Engineer: A phenylalanine sits in a loop at one end of this site on the target, a DUF6876 domain-containing protein. Our minibinder meets the site with two helices.

The target sequence is MTLSKSDLSQFYGTTAYHPWSILFRNMFLTDGAKHVAEEGNAYWLMDAIASHQPDCLKHQMLREIQFWKLERKGNGAVLTCKKDSGHKPTVRQEIEFTDFPLDEIALYVAPIDDRRYVIMLPTEN

The starting binder is NLRRRYEILSGVHSTAENLLRRYYKKDPEEAKRRIAEYILERLSLYLNEEEREALKRVIDEALEEYEDPSEFFYEAFKRVAEIFR

Here is the predicted structure of the unmutated complex.
């Protein structure tokens, strides 16, 4: 049960939008995002992204698409959300300690409809 | 350094802290409830039935014992860490 970069290249679209949390009921995962959560023991990462949504959704650009990245730093990581590649992060959270198996991962968040949002791999957009 | 349970706990702690900050001012009891629900939901994925029962008891006891959400947060994670030792 170890996540690898090659596993991610297999996801181009999704078969469903998967709920994962009774707490974050308006949030869903694609097949690829679900794979990351399961194989990387990273449901906490999906939770963290979901927990920031009230702040993110105040910004019009982030209601259209969000660019998330988790980057390993020492024993921990830094989680960021940007409006676009050229913008400063709207969200930045330091994670003190993690064994997330990849040096970094990019995830997008996009609306399903006016109330629901999905976390996906860039290749599934 | 391959104790997945401890690393998962750190990530869960980070998200629970976000919930604390989000709800603390608006509704302290809501803050406690959301943190409790989150801990139970997320950590149960990595626990057997006996450990899940222990987790539930620890969280329920802390909910009753600590009125302040920050104290609940601190004490809940302290006690949860004992389950994960």
């Amino acid at each position: 049960m170890t996540l690898s970069k090659s596993d991610l290249s297999q996801f181009y679209g999704t078969t469903a939008y998967h709920p994962w949390s009774i707490l974050f009921r308006n949030m869903f995962l694609t097949d690829g995002a679900k794979h990351v959560a399961e194989e990387g023991n990273a449901y906490w990462l999906m939770d963290a992204i979901a927990s920031h949504q009230p702040d993110c959704l105040k910004h019009q650009m982030l209601r259209e698409i969000q660019f998330w990245k988790l980057e390993r730093k020492g024993n921990g990581a830094v989680l960021t959300c940007k409006k676009d590649s050229g913008h400063k992060p709207t969200v930045r959270q330091e994670i003190e300690f993690t064994d997330f198996p990849l040096d970094e991962i990019a995830l997008y968040v996009a609306p399903i409809d006016d109330r629901r949002y999905v976390i996906m791999l860039p290749t599934e957009n | 350094n391959l104790r997945r349970r401890y690393e998962i706990l750190s990530g869960v702690h980070s998200t629970a802290e976000n919930l604390l900050r989000r709800y603390y001012k608006k509704d302290p009891e809501e803050a406690k409830r959301r943190i409790a629900e989150y801990i139970l939901e997320r950590l149960s994925l990595y626990l057997n039935e006996e450990e899940r029962e222990a987790l539930k008891r620890v969280i329920d006891e802390a909910l009753e014992e600590y009125e302040d959400p920050s104290e609940f947060f601190y004490e809940a994670f302290k006690r949860v860490a004992e389950i994960f030792r």

What surrounds that phenylalanine?

Analyst: It is the target's Phe97, followed by Thr98 and Asp99. The site also takes in a helical stretch from Tyr43 to Lys58, a strand carrying Gln93 and a loop from Trp20 to Phe24. All the structures and binding effects here, however plausible, are computed and not measured.

Engineer: Each step edits the running best, initially the starting binder. Does R22Q reduce its hold on the target?

Analyst: Yes, the predicted hold is reduced. Binder Arg22, on helix 1, rests against target Pro54 and forms a salt bridge with Asp55. Neutral glutamine cannot keep that charge pairing, but the variant has no reliable pose, so the cause is uncertain.

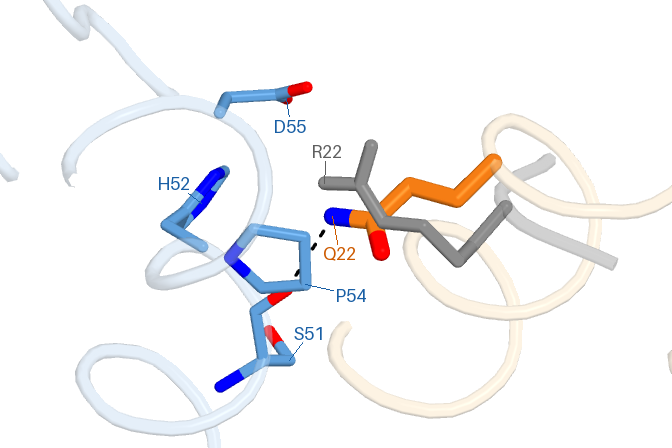
R22Q near target Pro54 and Asp55, with the old side chain in gray, the new one in orange and target residues in blue. These views use one predicted model apiece and draw its polar contacts as dashes; only those that persist from model to model count as bonds in the text.

Engineer: Give a verdict on T15H with N18T: tighter, looser or the same?

Analyst: Much looser, as modelled. On helix 1, Thr15 lies against target Asp47 and Ala48 and hydrogen-bonds to the backbone of Trp44 and Ala48. Asn18 bonds to target Ser51, His52 and Gln93. Histidine may be too bulky and threonine too short, but no dependable pose emerges and the effects can't be separated.

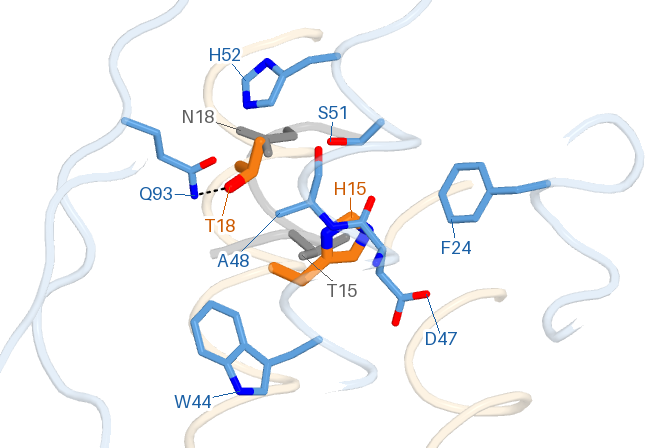
T15H and N18T near target Asp47, Ala48, Ser51, His52 and Gln93.

Engineer: Does R22L weaken or strengthen binding?

Analyst: It weakens predicted binding. Leucine keeps the contact with target Pro54 but gives up the salt bridge to Asp55, which binder Arg21 picks up. Binder Thr15 loses its bond to the target's Trp44 backbone, while binder Glu7 gains a bond to Trp44 and Tyr38 meets target Phe24. These mixed changes don't clearly explain the decline.

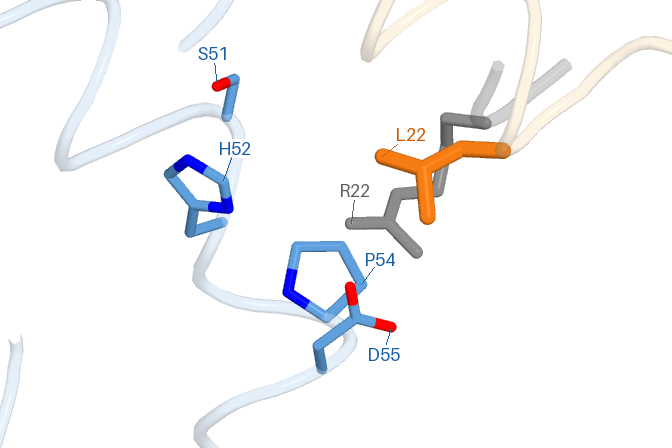
R22L beside target Pro54 and Asp55.

Engineer: Do R34W and E41K together loosen the hold?

Analyst: Yes, the computed hold drops sharply. Both are on helix 2, where Arg34 only grazes target Leu23, while Glu41 hydrogen-bonds to target Ser21 and the backbone of Ile22. Lysine cannot accept hydrogen bonds as a carboxylate does. That may matter, though the tryptophan could contribute and the pose is unresolved.

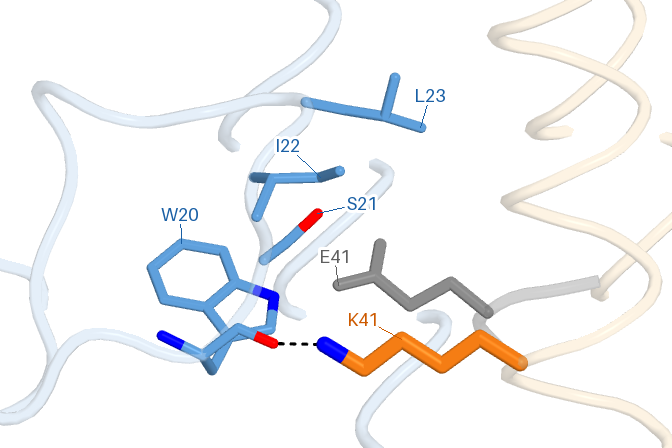
E41K by target Ser21, Ile22 and Leu23.

Engineer: Tighter, looser or the same with G11Y and T15E?

Analyst: Far looser, by prediction, with no trustworthy pose. Binder Gly11 on helix 1 brushes target Trp44 and Phe97, and a tyrosine ring may not fit there. Glutamate in place of Thr15 would put a negative charge beside target Asp47. Either could be responsible.

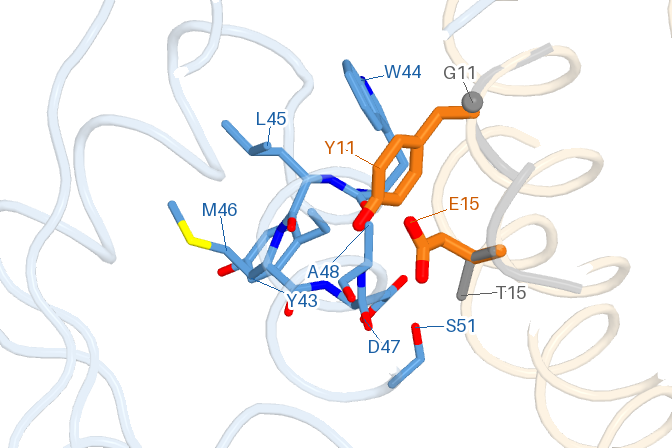
G11Y and T15E laid onto the earlier design's pose, near target Trp44, Asp47 and Ala48.

Engineer: Does E41M with R42Y strengthen or weaken binding?

Analyst: The pair is expected to weaken it greatly. Methionine lacks the carboxylate that binder Glu41 presents to the target's Ser21 loop. Its helix 2 neighbor Arg42 lies against target Tyr43 and pairs with Asp47, a salt bridge tyrosine cannot make. Both polar attachments go at once, and the variant can't be placed with confidence.

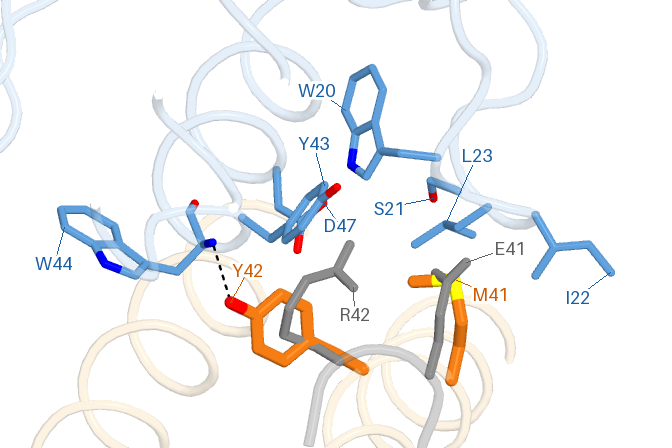
E41M and R42Y near target Ser21, Ile22, Tyr43 and Asp47.

Engineer: Is the hold reduced by E37M with Y38S?

Analyst: No, the predicted hold becomes firmer, and this is the new running best. On helix 2, Glu37 hardly reaches target Leu23, whereas methionine settles against both Ile22 and Leu23. Ser38 gives up the tyrosine's packing and hydrogen bond with target Asp47 and just skims Leu23. Binder Thr15 also loses its bond to target Trp44 and its packing on Ala48. The added nonpolar contact plausibly outweighs these losses, but neither edit is tested alone.

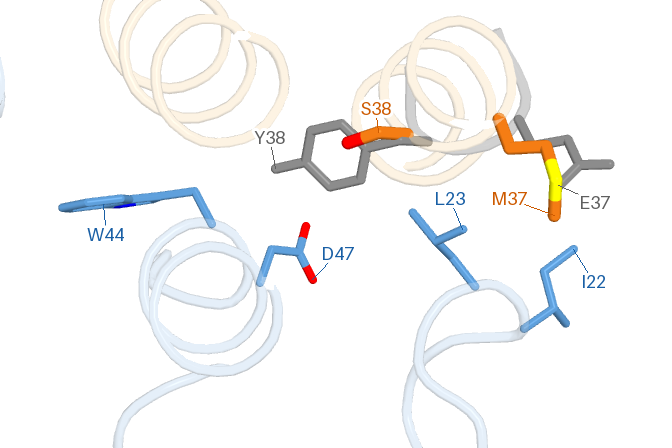
E37M and Y38S near target Ile22, Leu23 and Asp47.

Engineer: What is the verdict on T15V?

Analyst: Much tighter in the prediction, so it joins the running best. Valine is about threonine's size, with a methyl replacing the hydroxyl. The hydrogen bond to the target's Ala48 backbone goes, and the side chain now packs against Ala48 as well as Asp47. I infer that this close-fitting spot suits a small nonpolar group better than a hydroxyl, which is costly to strip of water.

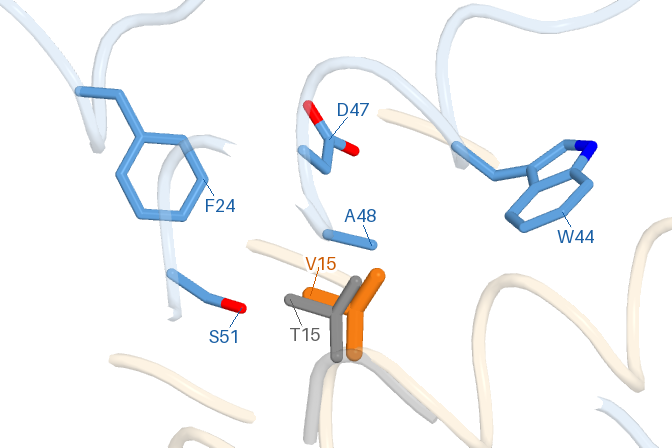
T15V against target Asp47 and Ala48.

Engineer: Does N18S weaken or strengthen binding?

Analyst: It weakens modelled binding a great deal. Binder Asn18 hydrogen-bonds to target Ser51, His52 and Gln93, while serine keeps only Ser51. The longer amide, which both donates and accepts, seems necessary to link the target's helix and strand. That also fits the earlier result involving threonine here.

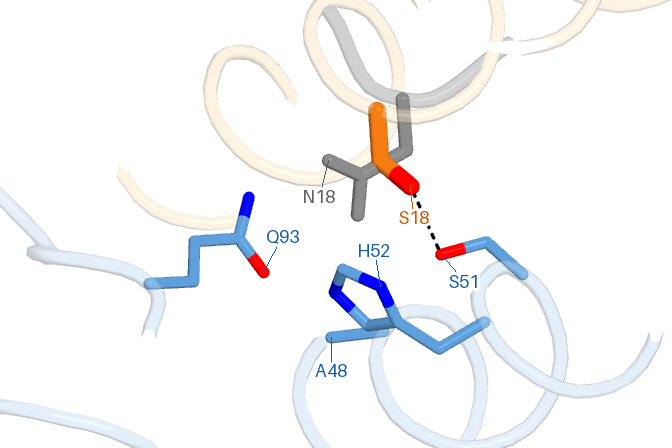
N18S among target Ser51, His52 and Gln93.

Engineer: Do R34H and E41M cost the binder any grip?

Analyst: Yes, the expected grip is much reduced, and the pose is uncertain. Binder Arg34 now rests on target Leu23, which the shorter histidine may not reach. Methionine again removes Glu41's means of bonding to target Ser21 and Ile22. Each variant so far without Glu41 fares badly, though always with a second edit present.

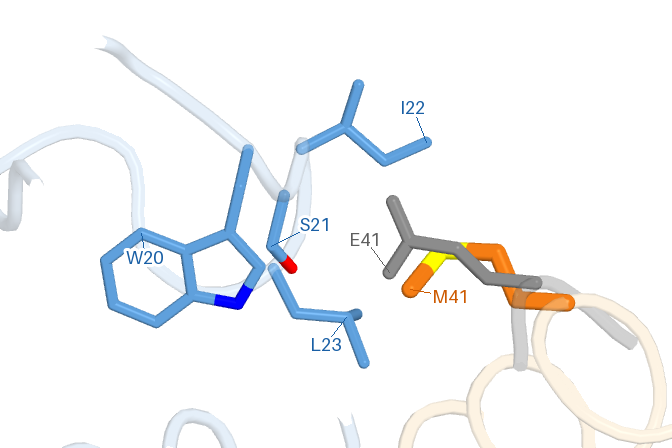
E41M by target Ser21, Ile22 and Leu23.

Engineer: And V12F with R22F: tighter, looser or the same?

Analyst: Predicted to be far looser. On helix 1, Val12 has only a glancing contact with target Trp44, and Arg22 lies against Pro54. Rigid aromatic rings might crowd either spot, but without a credible pose I can't say which.

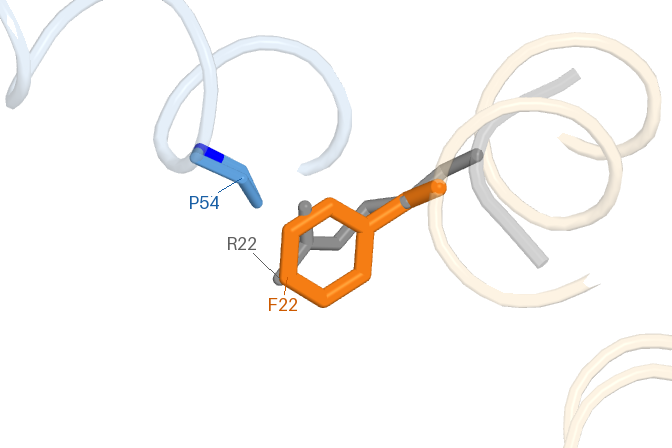
R22F beside target Pro54.

Engineer: Which way does E7A move binding?

Analyst: It strengthens computed binding and is carried forward. Binder Glu7 on helix 1 lies against target Phe97, Thr98 and Asp99, bringing its negative charge close to that aspartate. Alanine keeps the packing without the like charge. Binder Arg4 now touches Asp99 and forms a salt bridge with it, although binder Arg3 comes near target Arg72. Replacing a repulsion with an attraction probably explains the gain.

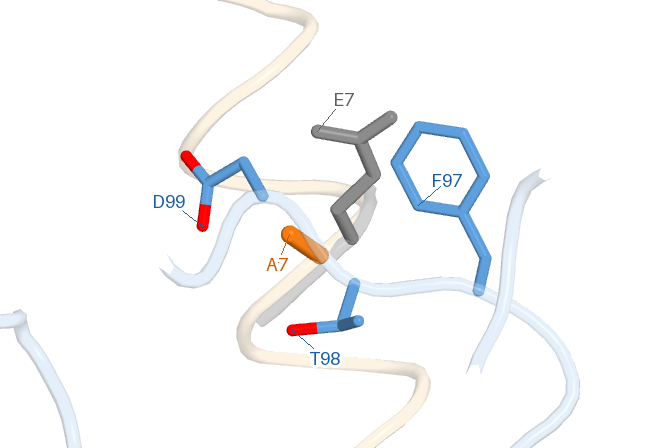
E7A against target Phe97, Thr98 and Asp99.

Engineer: Does R4K reduce the hold?

Analyst: No, the predicted hold is about the same, and Arg4 stays. The arginine packs against target Asn41 and Asp99, whereas lysine scarcely touches either and loses the salt bridge. Binder Tyr46 also loses its hydrogen bond to target Asn41. Those contacts seem dispensable, so E7A may owe more to removing the repulsion.

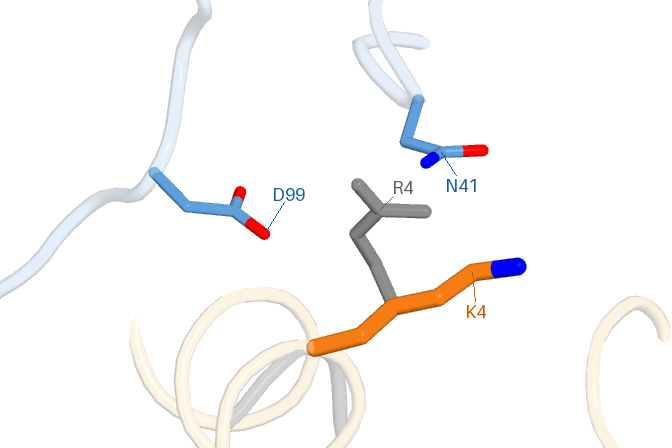
R4K near target Asn41 and Asp99.

Engineer: Your verdict on R3V?

Analyst: Much looser, as computed. Binder Arg3, early in helix 1, lies against target Phe97 despite the nearby positive charge of Arg72. Valine makes no lasting contact with the target, and the pose shifts. Binder Arg4 stops packing on target Asp99, and Tyr46 loses its bond to target Asn41. Arginine's long side chain probably helps seat this end of the helix against the ring.

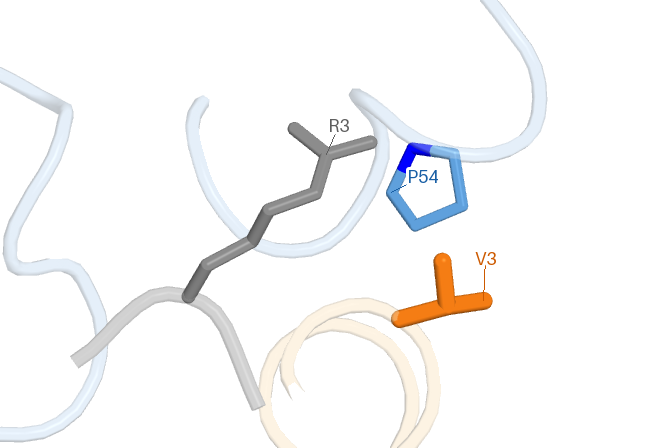
R3V with the old binder laid onto the new pose and target Pro54 drawn.

Engineer: Do V15K and R22W weaken or strengthen binding?

Analyst: They weaken it severely in the prediction, leaving no reliable pose. Lysine puts a long, charged chain where Val15 fits against target Asp47 and Ala48. Tryptophan adds bulk by target Pro54 and cannot pair with Asp55. Crowding at binder position 15 would fit the histidine and glutamate variants too, but none of these isolates it.

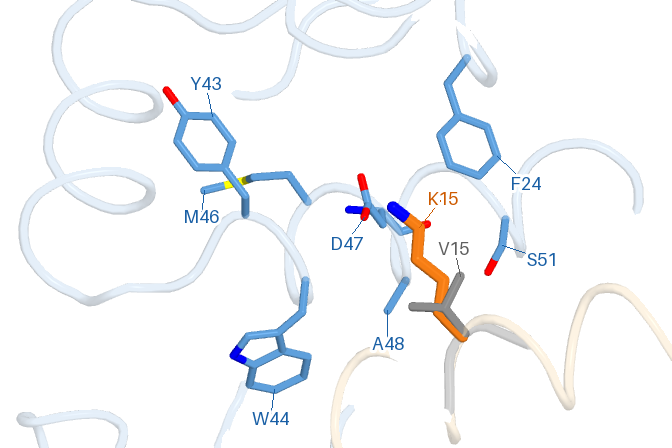
V15K laid onto the earlier design's pose, near target Trp44, Asp47 and Ala48.

Engineer: Does R22E loosen the hold?

Analyst: No, the modelled hold is essentially unaffected, and the edit isn't kept. In the running best, binder Arg22 pairs with target Asp55 but also sits near the positive Lys58. Glutamate loses both the attraction and that repulsion while still touching Pro54, so the changes may offset each other.

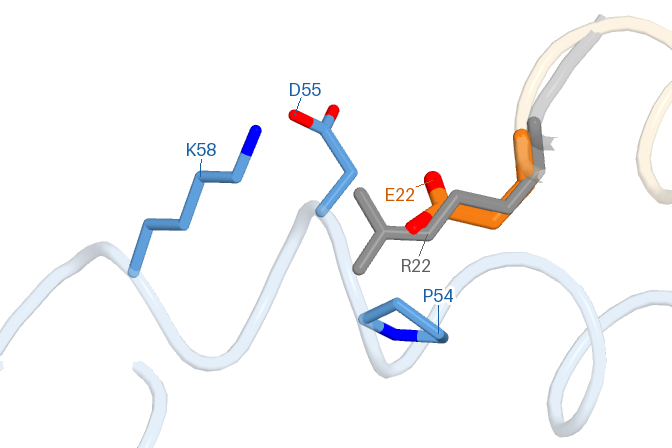
R22E near target Pro54, Asp55 and Lys58.

Engineer: Is S14A tighter, looser or the same?

Analyst: About the same, by prediction, so serine stays. Binder Ser14 on helix 1 hydrogen-bonds to target Gln93 through its backbone, and alanine does likewise. The hydroxyl appears to add little.

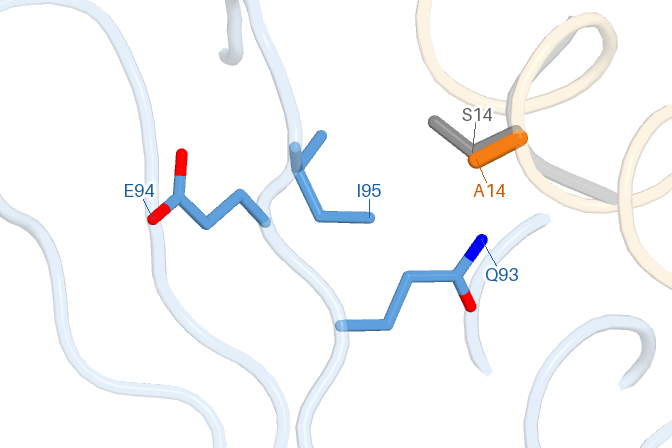
S14A beside target Gln93, Glu94 and Ile95.

Engineer: Does R22L weaken or strengthen the current running best?

Analyst: Neither; predicted binding is steady, and Arg22 remains. Leucine keeps the contact with target Pro54 and drops the like charge near Lys58, while binder Arg21 takes over the salt bridge to Asp55. The same edit hurts the starting design, where Arg22 has no such repulsion to relieve. That difference, or firmer contacts elsewhere, may explain the tolerance now.

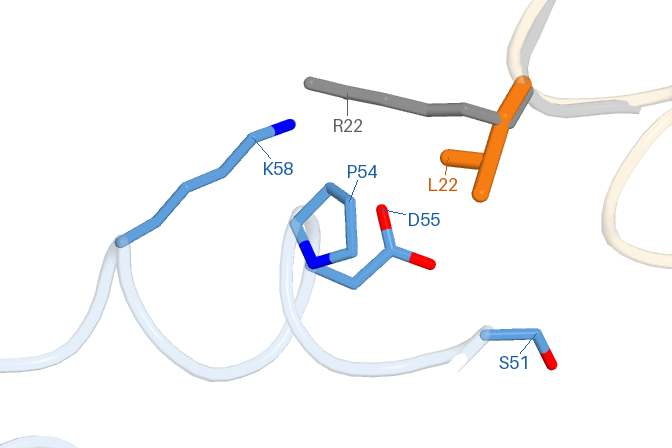
R22L near target Pro54, Asp55 and Lys58.

Engineer: Which design is best overall?

Analyst: The one carrying E7A, T15V, E37M and Y38S. It is predicted to bind far better than the start, with a confidently modelled interface.

Its sequence is NLRRRYAILSGVHSVAENLLRRYYKKDPEEAKRRIAMSILERLSLYLNEEEREALKRVIDEALEEYEDPSEFFYEAFKRVAEIFR

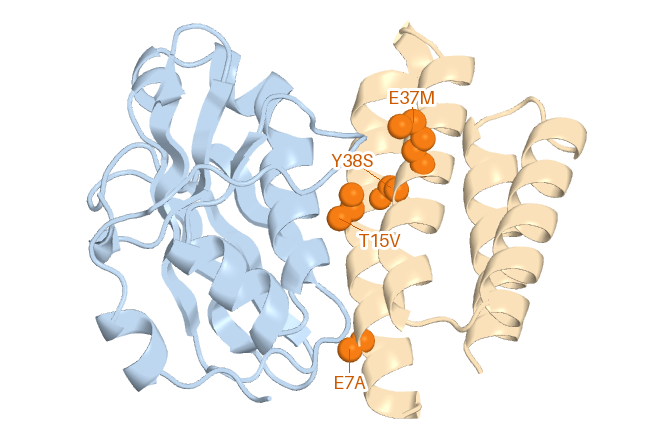
The whole final complex, with the target pale blue, the binder pale orange and side chains that differ from the start as orange spheres.

Engineer: So what does this target want from a binder?

Analyst: On helix 1, the predictions favor a small nonpolar side chain at position 15 against target Asp47 and Ala48, and asparagine at 18 reaching Ser51, His52 and Gln93. Around target Phe97 they favor the long Arg3, with a small, uncharged residue at 7. Binder Tyr6 and Ser10 also lie against that ring, though neither is varied.

On helix 2, they favor methionine at 37 against target Ile22 and Leu23, together with serine at 38. They also support keeping Glu41 for the target's Ser21 loop and Arg42 for Asp47, though that evidence comes only from paired edits. Binder position 4 tolerates lysine and 14 tolerates alanine, while tolerance at 22 depends on the rest of the design.

They argue against a negative charge beside target Asp99 and against shortening binder Arg3 or Asn18. Less certainly, they warn against bulky or charged residues at binder position 15, and against aromatic rings at 11, 12 and 22.